The target was Copper resistance protein C.

Target sequence: MKKNILMCLLFLTLCQSHWVAAHAVITDYSLKITPIHVNDPAKVELRFNSQIELGLSQIFLVSKGDKHQLLQAVSGDKQGQIIVHIPPLEAGDYALRFKVFAADGHLTEDVIHFSVSK

Starting nanobody, numbered sequentially along its chain: EVQLVESGGGLVQPGGSLRLSCAASGRSISILTMAWYRQAPGKGRELVAGITVEDITFYADSVKGRFTISRDNAKNTLYLQMNSLRPEDTAVYYCVAIDFGDDGDYDSGEPDEVYWGQGTLVTVSS

Co-folded model of the target and the binder:
């Protein structure tokens, strides 16, 4: 009984250290409304619930065969707004995988899937 | 598994200079994205400066031209040279390291890790 309580307290302490920081959660993105067309470079807007430190963040284009390409991005005019630069793409299925560092020091990963059609 | 220890903080007059150090252990800083954050009393943490694995540097607008981030991979140490210090630079300064894991052509499944130092106090006052 007492040993189990001690082990639970140690386990809870470890779990609590992983949950202290706030998360950057995506709240909207332009691909829901504005599709990307074949061979057209595009700018994709991502909106987060908090400010993103782009210099500490990575945004990837994921293509067929699990190929990752690091994308360029800039901060937009609004808090939590990120503009991602998409190169010209062939028709197919893709994803944006982003590892974003929030201004308060939390790293969050998420994925948005999209298609490019003729 | 990365430990970060900051040093070099202290009391300095306005217009003065300080150099902060962040000694890292457990992993080479050559493969880490690193940054300095600061937290003034009663305020949230804010980014001061960062440096990528490719040695690309970036700064908060409030410190551009006055602060310089650098690192010495042989000493496994990150630096912040602070010049022309102002009272509003008074804060606890934190070293941060981000290990993004292996995300080449194939996801290795290694988790990303964020490490924080304990902080060093910089006070700018007459």
């Amino acid at each position: 009984m007492k040993k189990n309580i001690l082990m639970c307290l140690l386990f809870l302490t470890l779990c609590q250290s992983h949950w202290v920081a706030a998360h950057a959660v995506i709240t909207d993105y332009s691909l829901k409304i504005t599709p990307i067309h074949v061979n057209d470079p595009a700018k994709v807007e991502l909106r987060f619930n908090s400010q993103i430190e782009l210099g500490l963040s990575q945004i990837f284009l994921v293509s067929k065969g699990d190929k990752h390409q690091l994308l360029q991005a800039v901060s937009g005019d609004k808090q939590g707004q990120i503009i991602v630069h998409i190169p010209p793409l062939e028709a197919g299925d893709y994803a944006l995988r982003f590892k974003v560092f929030a201004a308060d020091g939390h790293l969050t990963e998420d994925v948005i899937h999209f298609s490019v059609s003729k | 598994e990365v430990q970060l220890v900051e040093s070099g903080g202290g009391l300095v007059q306005p217009g003065g200079s300080l150099r902060l150090s962040c000694a890292a252990s457990g992993r080479s800083i050559s493969i880490l994205t690193m940054a300095w954050y600061r937290q003034a009393p009663g305020k949230g943490r804010e980014l001061v400066a960062g440096i990528t694995v490719e040695d690309i540097t970036f700064y908060a607008d409030s410190v551009k031209g006055r602060f310089t981030i650098s690192r010495d991979n042989a000493k496994n140490t990150l630096y912040l040279q602070m010049n022309s210090l102002r009272p509003e630079d008074t804060a606890v300064y934190y070293c941060v390291a981000i290990d993004f894991g292996d995300d080449g052509d194939y996801d290795s499944g290694e988790p990303d890790e964020v490490y924080w130092g304990q902080g060093t106090l910089v006070t700018v006052s007459s």

All structures and effects described here were predicted, and none was measured.

## Mutant 1

The first mutant changed the starting template from D to R at position 105 and V to A at position 114. Predicted affinity was greatly lowered. In CDR3, binder V114 had rested against target F101 and L107, while binder D105 only grazed target H68. The mutant could not be placed reliably. Alanine may have left the hydrophobic contact underfilled, although the charge reversal could also have contributed.

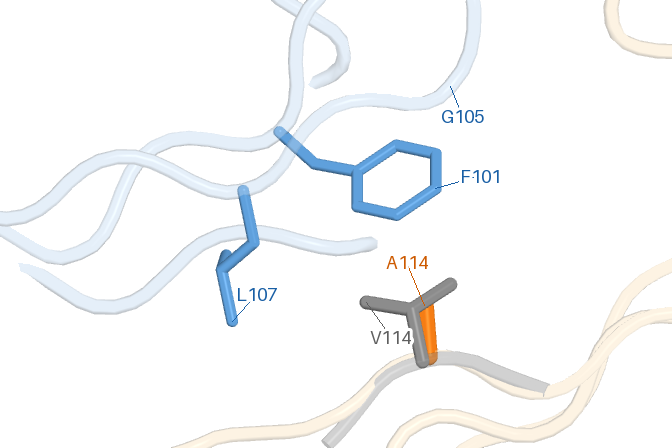
V to A at position 114, overlaid on the template's pose, with the old side chain gray, the new one orange and target F101, G105 and L107 blue. These views use one predicted model apiece and draw its polar contacts as dashes; a bond that most other predictions lack is treated as absent in the text.

## Mutant 2

Next came T to Q at position 33 and D to E at position 112, which hurt modelled binding. Binder T33, in CDR1, had touched target L56. Binder D112, in CDR3, had formed a salt bridge with target K99, beside target L107 and the like-charged E109. No dependable pose emerged, perhaps because the longer side chains fitted these sites poorly.

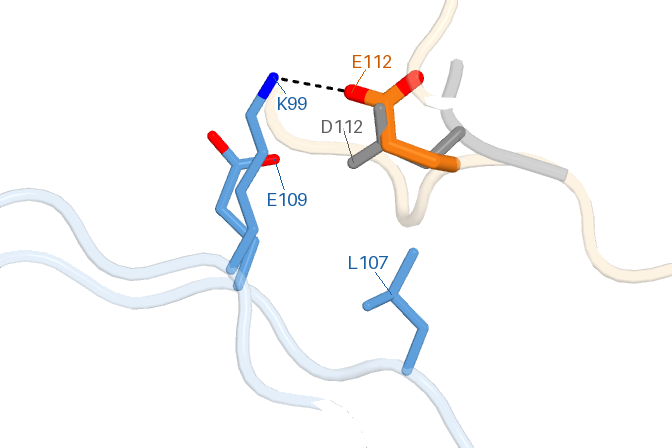
D to E at position 112, with target K99, L107 and E109.

## Mutant 3

The model suggested that I to L at position 98 with D to L at position 103 left affinity far lower than before. In CDR3, binder I98 had spanned target L56 and F101, and binder D103 had formed a salt bridge with target R97. The edits altered branching at one site and removed a charge at the other, but the resulting pose was too uncertain to show what mattered.

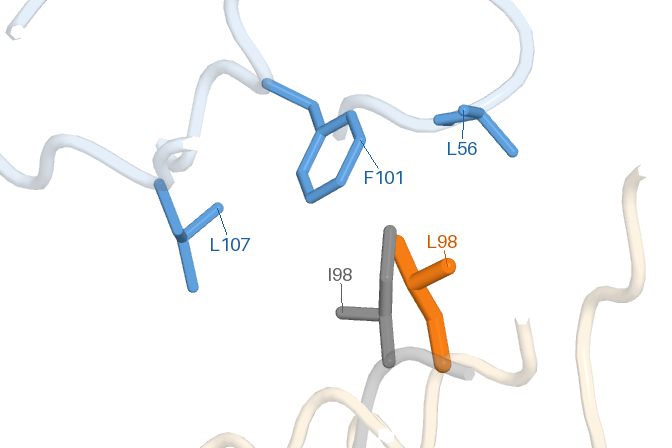
I to L at position 98, with target L56, F101 and L107.

## Mutant 4

F to Y at position 58 with D to S at position 107 was predicted to be strongly unfavorable for binding. Binder F58, in CDR2, had lain against target G55 and L56, and binder D107, in CDR3, had paired with target R97. No reliable complex was obtained. Either a hydroxyl at a nonpolar contact or the lost salt bridge could have been responsible.

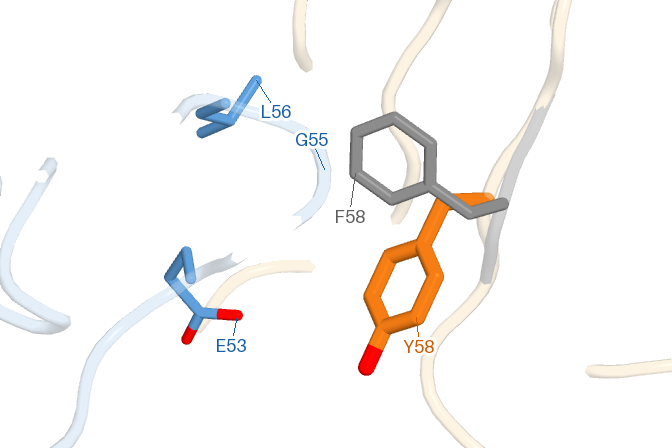
F to Y at position 58, overlaid on the template's pose, with target E53, G55 and L56.

## Mutant 5

With I to V at position 98 and D to E at position 103, affinity was estimated to be close to that of the template, which was retained. The smaller binder V98 kept target F101 but no longer reached L56. Binder E103 lay against target H68 instead of pairing with R97. Neither lost contact appeared essential, though the new one may have compensated.

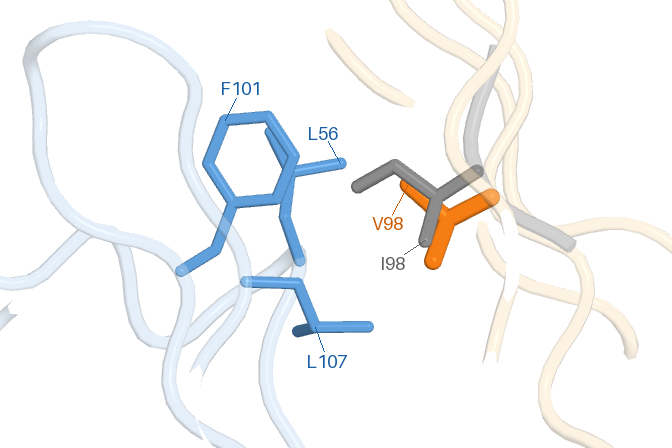
I to V at position 98, with target L56, F101 and L107.

## Mutant 6

When F to E at position 100 and D to Y at position 112 were introduced, the computed verdict for binding was severe impairment. Binder F100, in CDR3, had contacted target S57, Q58, K99 and L107, with a backbone hydrogen bond to K99. Removing both this ring and the acid that paired with target K99 plausibly explained why no clear pose was found.

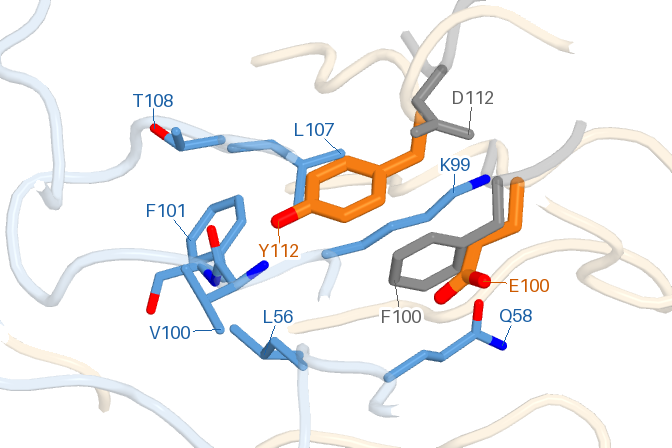
F to E at position 100 and D to Y at position 112, overlaid on the template's pose, with target residues including Q58, K99 and L107.

## Mutant 7

This mutant combined D to R at position 105 with D to K at position 112. Relative to the template, predicted affinity was sharply lowered, and the pose was unresolved. Binder D105 had only brushed target H68, but binder D112 had paired with target K99. A lysine there might have repelled that partner, despite the nearby target E109.

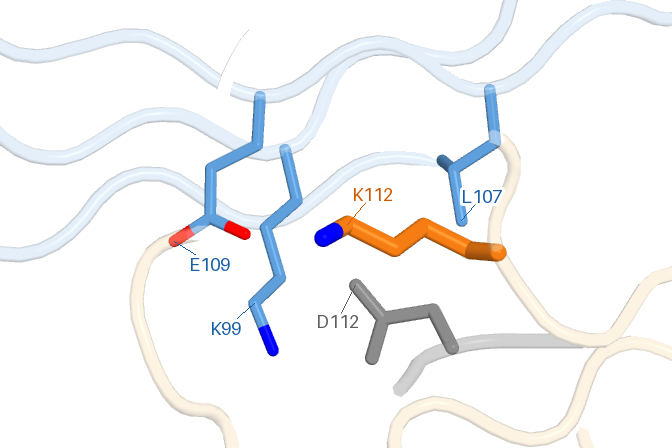
D to K at position 112, overlaid on the template's pose, with target K99, L107 and E109.

## Mutant 8

The next edits were F to I at position 100 and D to G at position 112. They badly hurt modelled binding and left no trustworthy pose. Isoleucine kept hydrophobic character without the ring, and glycine offered no charge. Both original residues had contacted target K99 and L107, suggesting that this patch needed at least one of them.

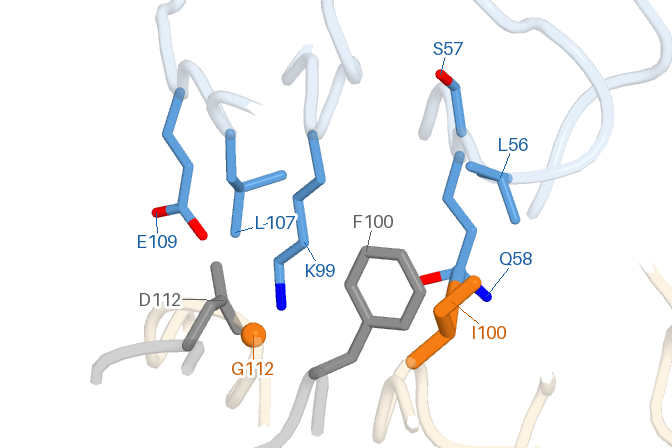
F to I at position 100 and D to G at position 112, with target residues including Q58, K99 and L107.

## Mutant 9

The model suggested that G to A at position 101 with D to P at position 103 left affinity higher than before. Binder A101 made a backbone hydrogen bond to target K99, where glycine had made no lasting contact. Binder P103 exchanged the salt bridge to target R97 for packing against target F60 and H68. Both edits may also have stiffened CDR3. This mutant became the template.

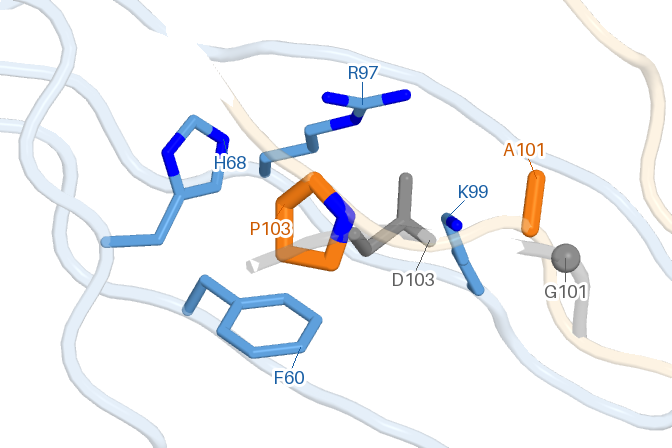
G to A at position 101 and D to P at position 103, with target F60, H68, R97 and K99.

## Mutant 10

A to Y at position 35 with F to Y at position 58 was predicted to be unfavorable for binding. Binder A35, in CDR1, and F58 had both touched target L56. The nanobody now sat differently, with its Y35 against target P87 and its Y58 against target Q69 and L70. The added bulk may not have fitted around target L56.

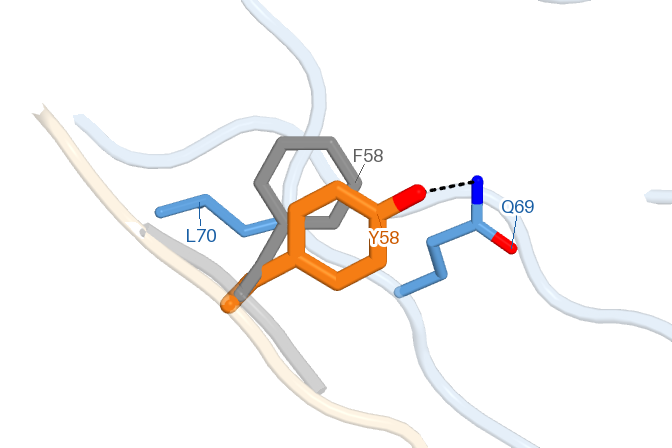
F to Y at position 58, with the template overlaid on the mutant's pose beside target Q69 and L70.

## Mutant 11

With I to L at position 98 and D to Q at position 105, affinity was estimated to be far below that of the template. Binder L98 still touched target L56 and F101, and binder position 105 had no persistent contact before or after. The contacts did not explain the loss.

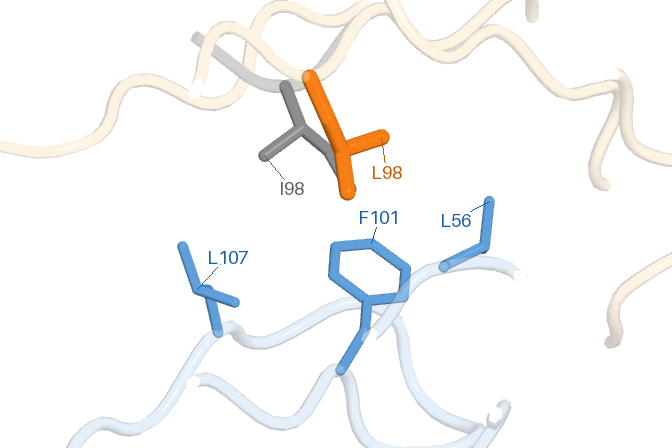
I to L at position 98, beside target L56, F101 and L107.

## Mutant 12

When G to N at position 104 and Y to P at position 106 were introduced, the computed verdict for binding was improvement. Neither CDR3 position had engaged the target consistently. Binder N104 now lay against target H68 and hydrogen-bonded to its backbone, while binder framework residue Y37 gained contact with target A103. Binder P106 had no stable partner but may have shaped the loop. Both edits entered the template.

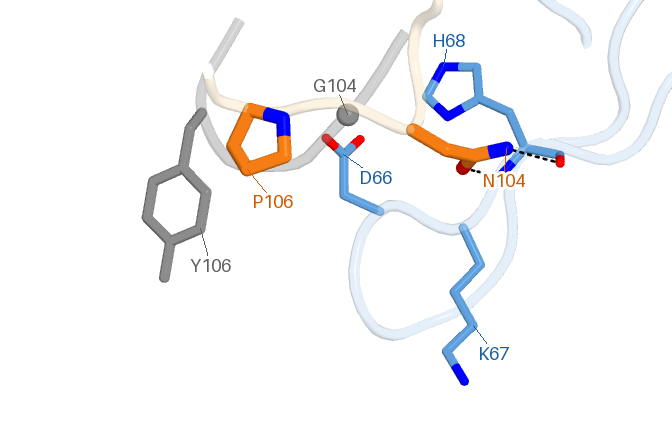
G to N at position 104 and Y to P at position 106, with target D66, K67 and H68.

## Mutant 13

This mutant carried V to W at position 96 and F to R at position 100. Predicted affinity was lowered. Binder W96 reached target L56 and F101, where valine had only skimmed F101. Binder R100 kept target Q58 and hydrogen-bonded to the L56 backbone, but lost K99 and L107. Binder L47 gained target L56, whereas binder T33 and A35 lost it and binder Y37 lost target F101. The new contacts apparently did not repay the displaced packing.

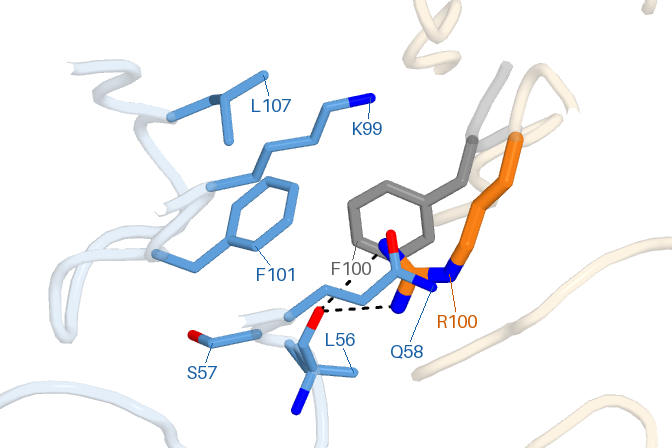
F to R at position 100, with target residues including L56, Q58, K99 and L107.

## Mutant 14

A to I at position 35 came with N to S at position 104, and the pair greatly hurt modelled binding. The nanobody could not be positioned with confidence. Isoleucine may have crowded target L56, as proposed for tyrosine, and serine may have been too short to hydrogen-bond to the backbone of target H68.

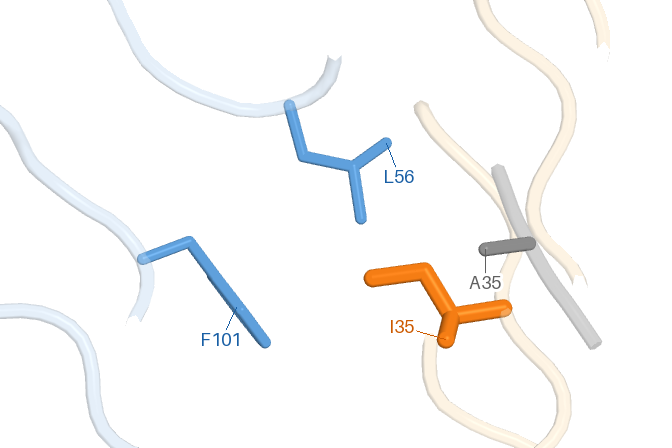
A to I at position 35, with target L56 and F101.

## Mutant 15

The model suggested that D to F at position 99 with P to K at position 111 left affinity higher than before. Neither CDR3 position held a steady target contact in either design, and binder Y37 lost its packing and hydrogen bond with target A103. The contacts therefore did not explain the gain, which may have reflected loop conformation. Both edits were kept.

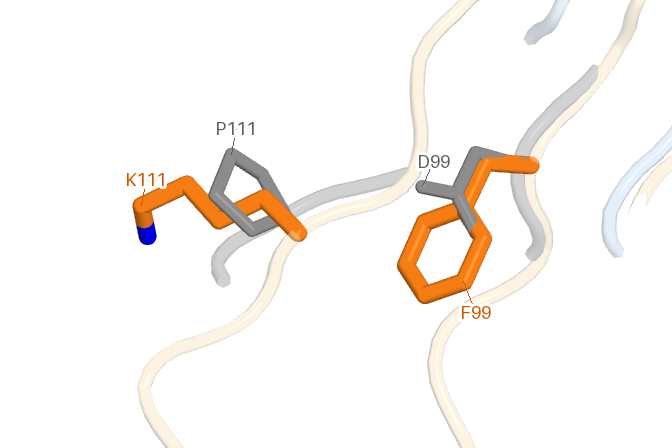
D to F at position 99 and P to K at position 111, with no target residue near enough to draw.

## What the predictions favored

Mutant 15 was the best design overall, with predicted binding far better than at the start. It carried the new CDR3 residues F99, A101, P103, N104, P106 and K111.

Final sequence: EVQLVESGGGLVQPGGSLRLSCAASGRSISILTMAWYRQAPGKGRELVAGITVEDITFYADSVKGRFTISRDNAKNTLYLQMNSLRPEDTAVYYCVAIFFADPNDPDSGEKDEVYWGQGTLVTVSS

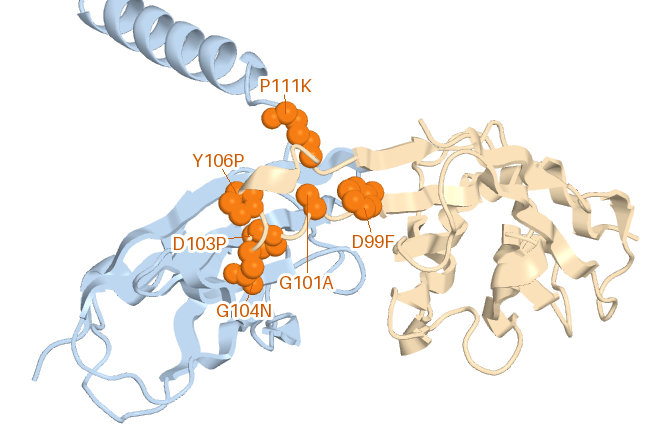
The final complex, with the target pale blue, the binder pale orange and side chains that differ from the start as orange spheres.

The predictions favored close, largely nonpolar packing around target L56, F101 and L107, supplied by a small binder T33 and A35, aromatic Y37, F58 and F100, and branched I98 and V114. Target K99 was best served by the acid of binder D112 and a backbone hydrogen bond from binder A101. Near target F60 and H68, they favored binder P103 for packing and N104 for hydrogen bonding, while a salt bridge to target R97 was absent from the final interface.

Because edits came in pairs, individual effects remained uncertain. With that limit, the predictions argued against bulk at binder position 35, tyrosine at 58, leucine at 98 (where valine was tolerated), shortening binder V114, and replacing binder F100, D105 or D112.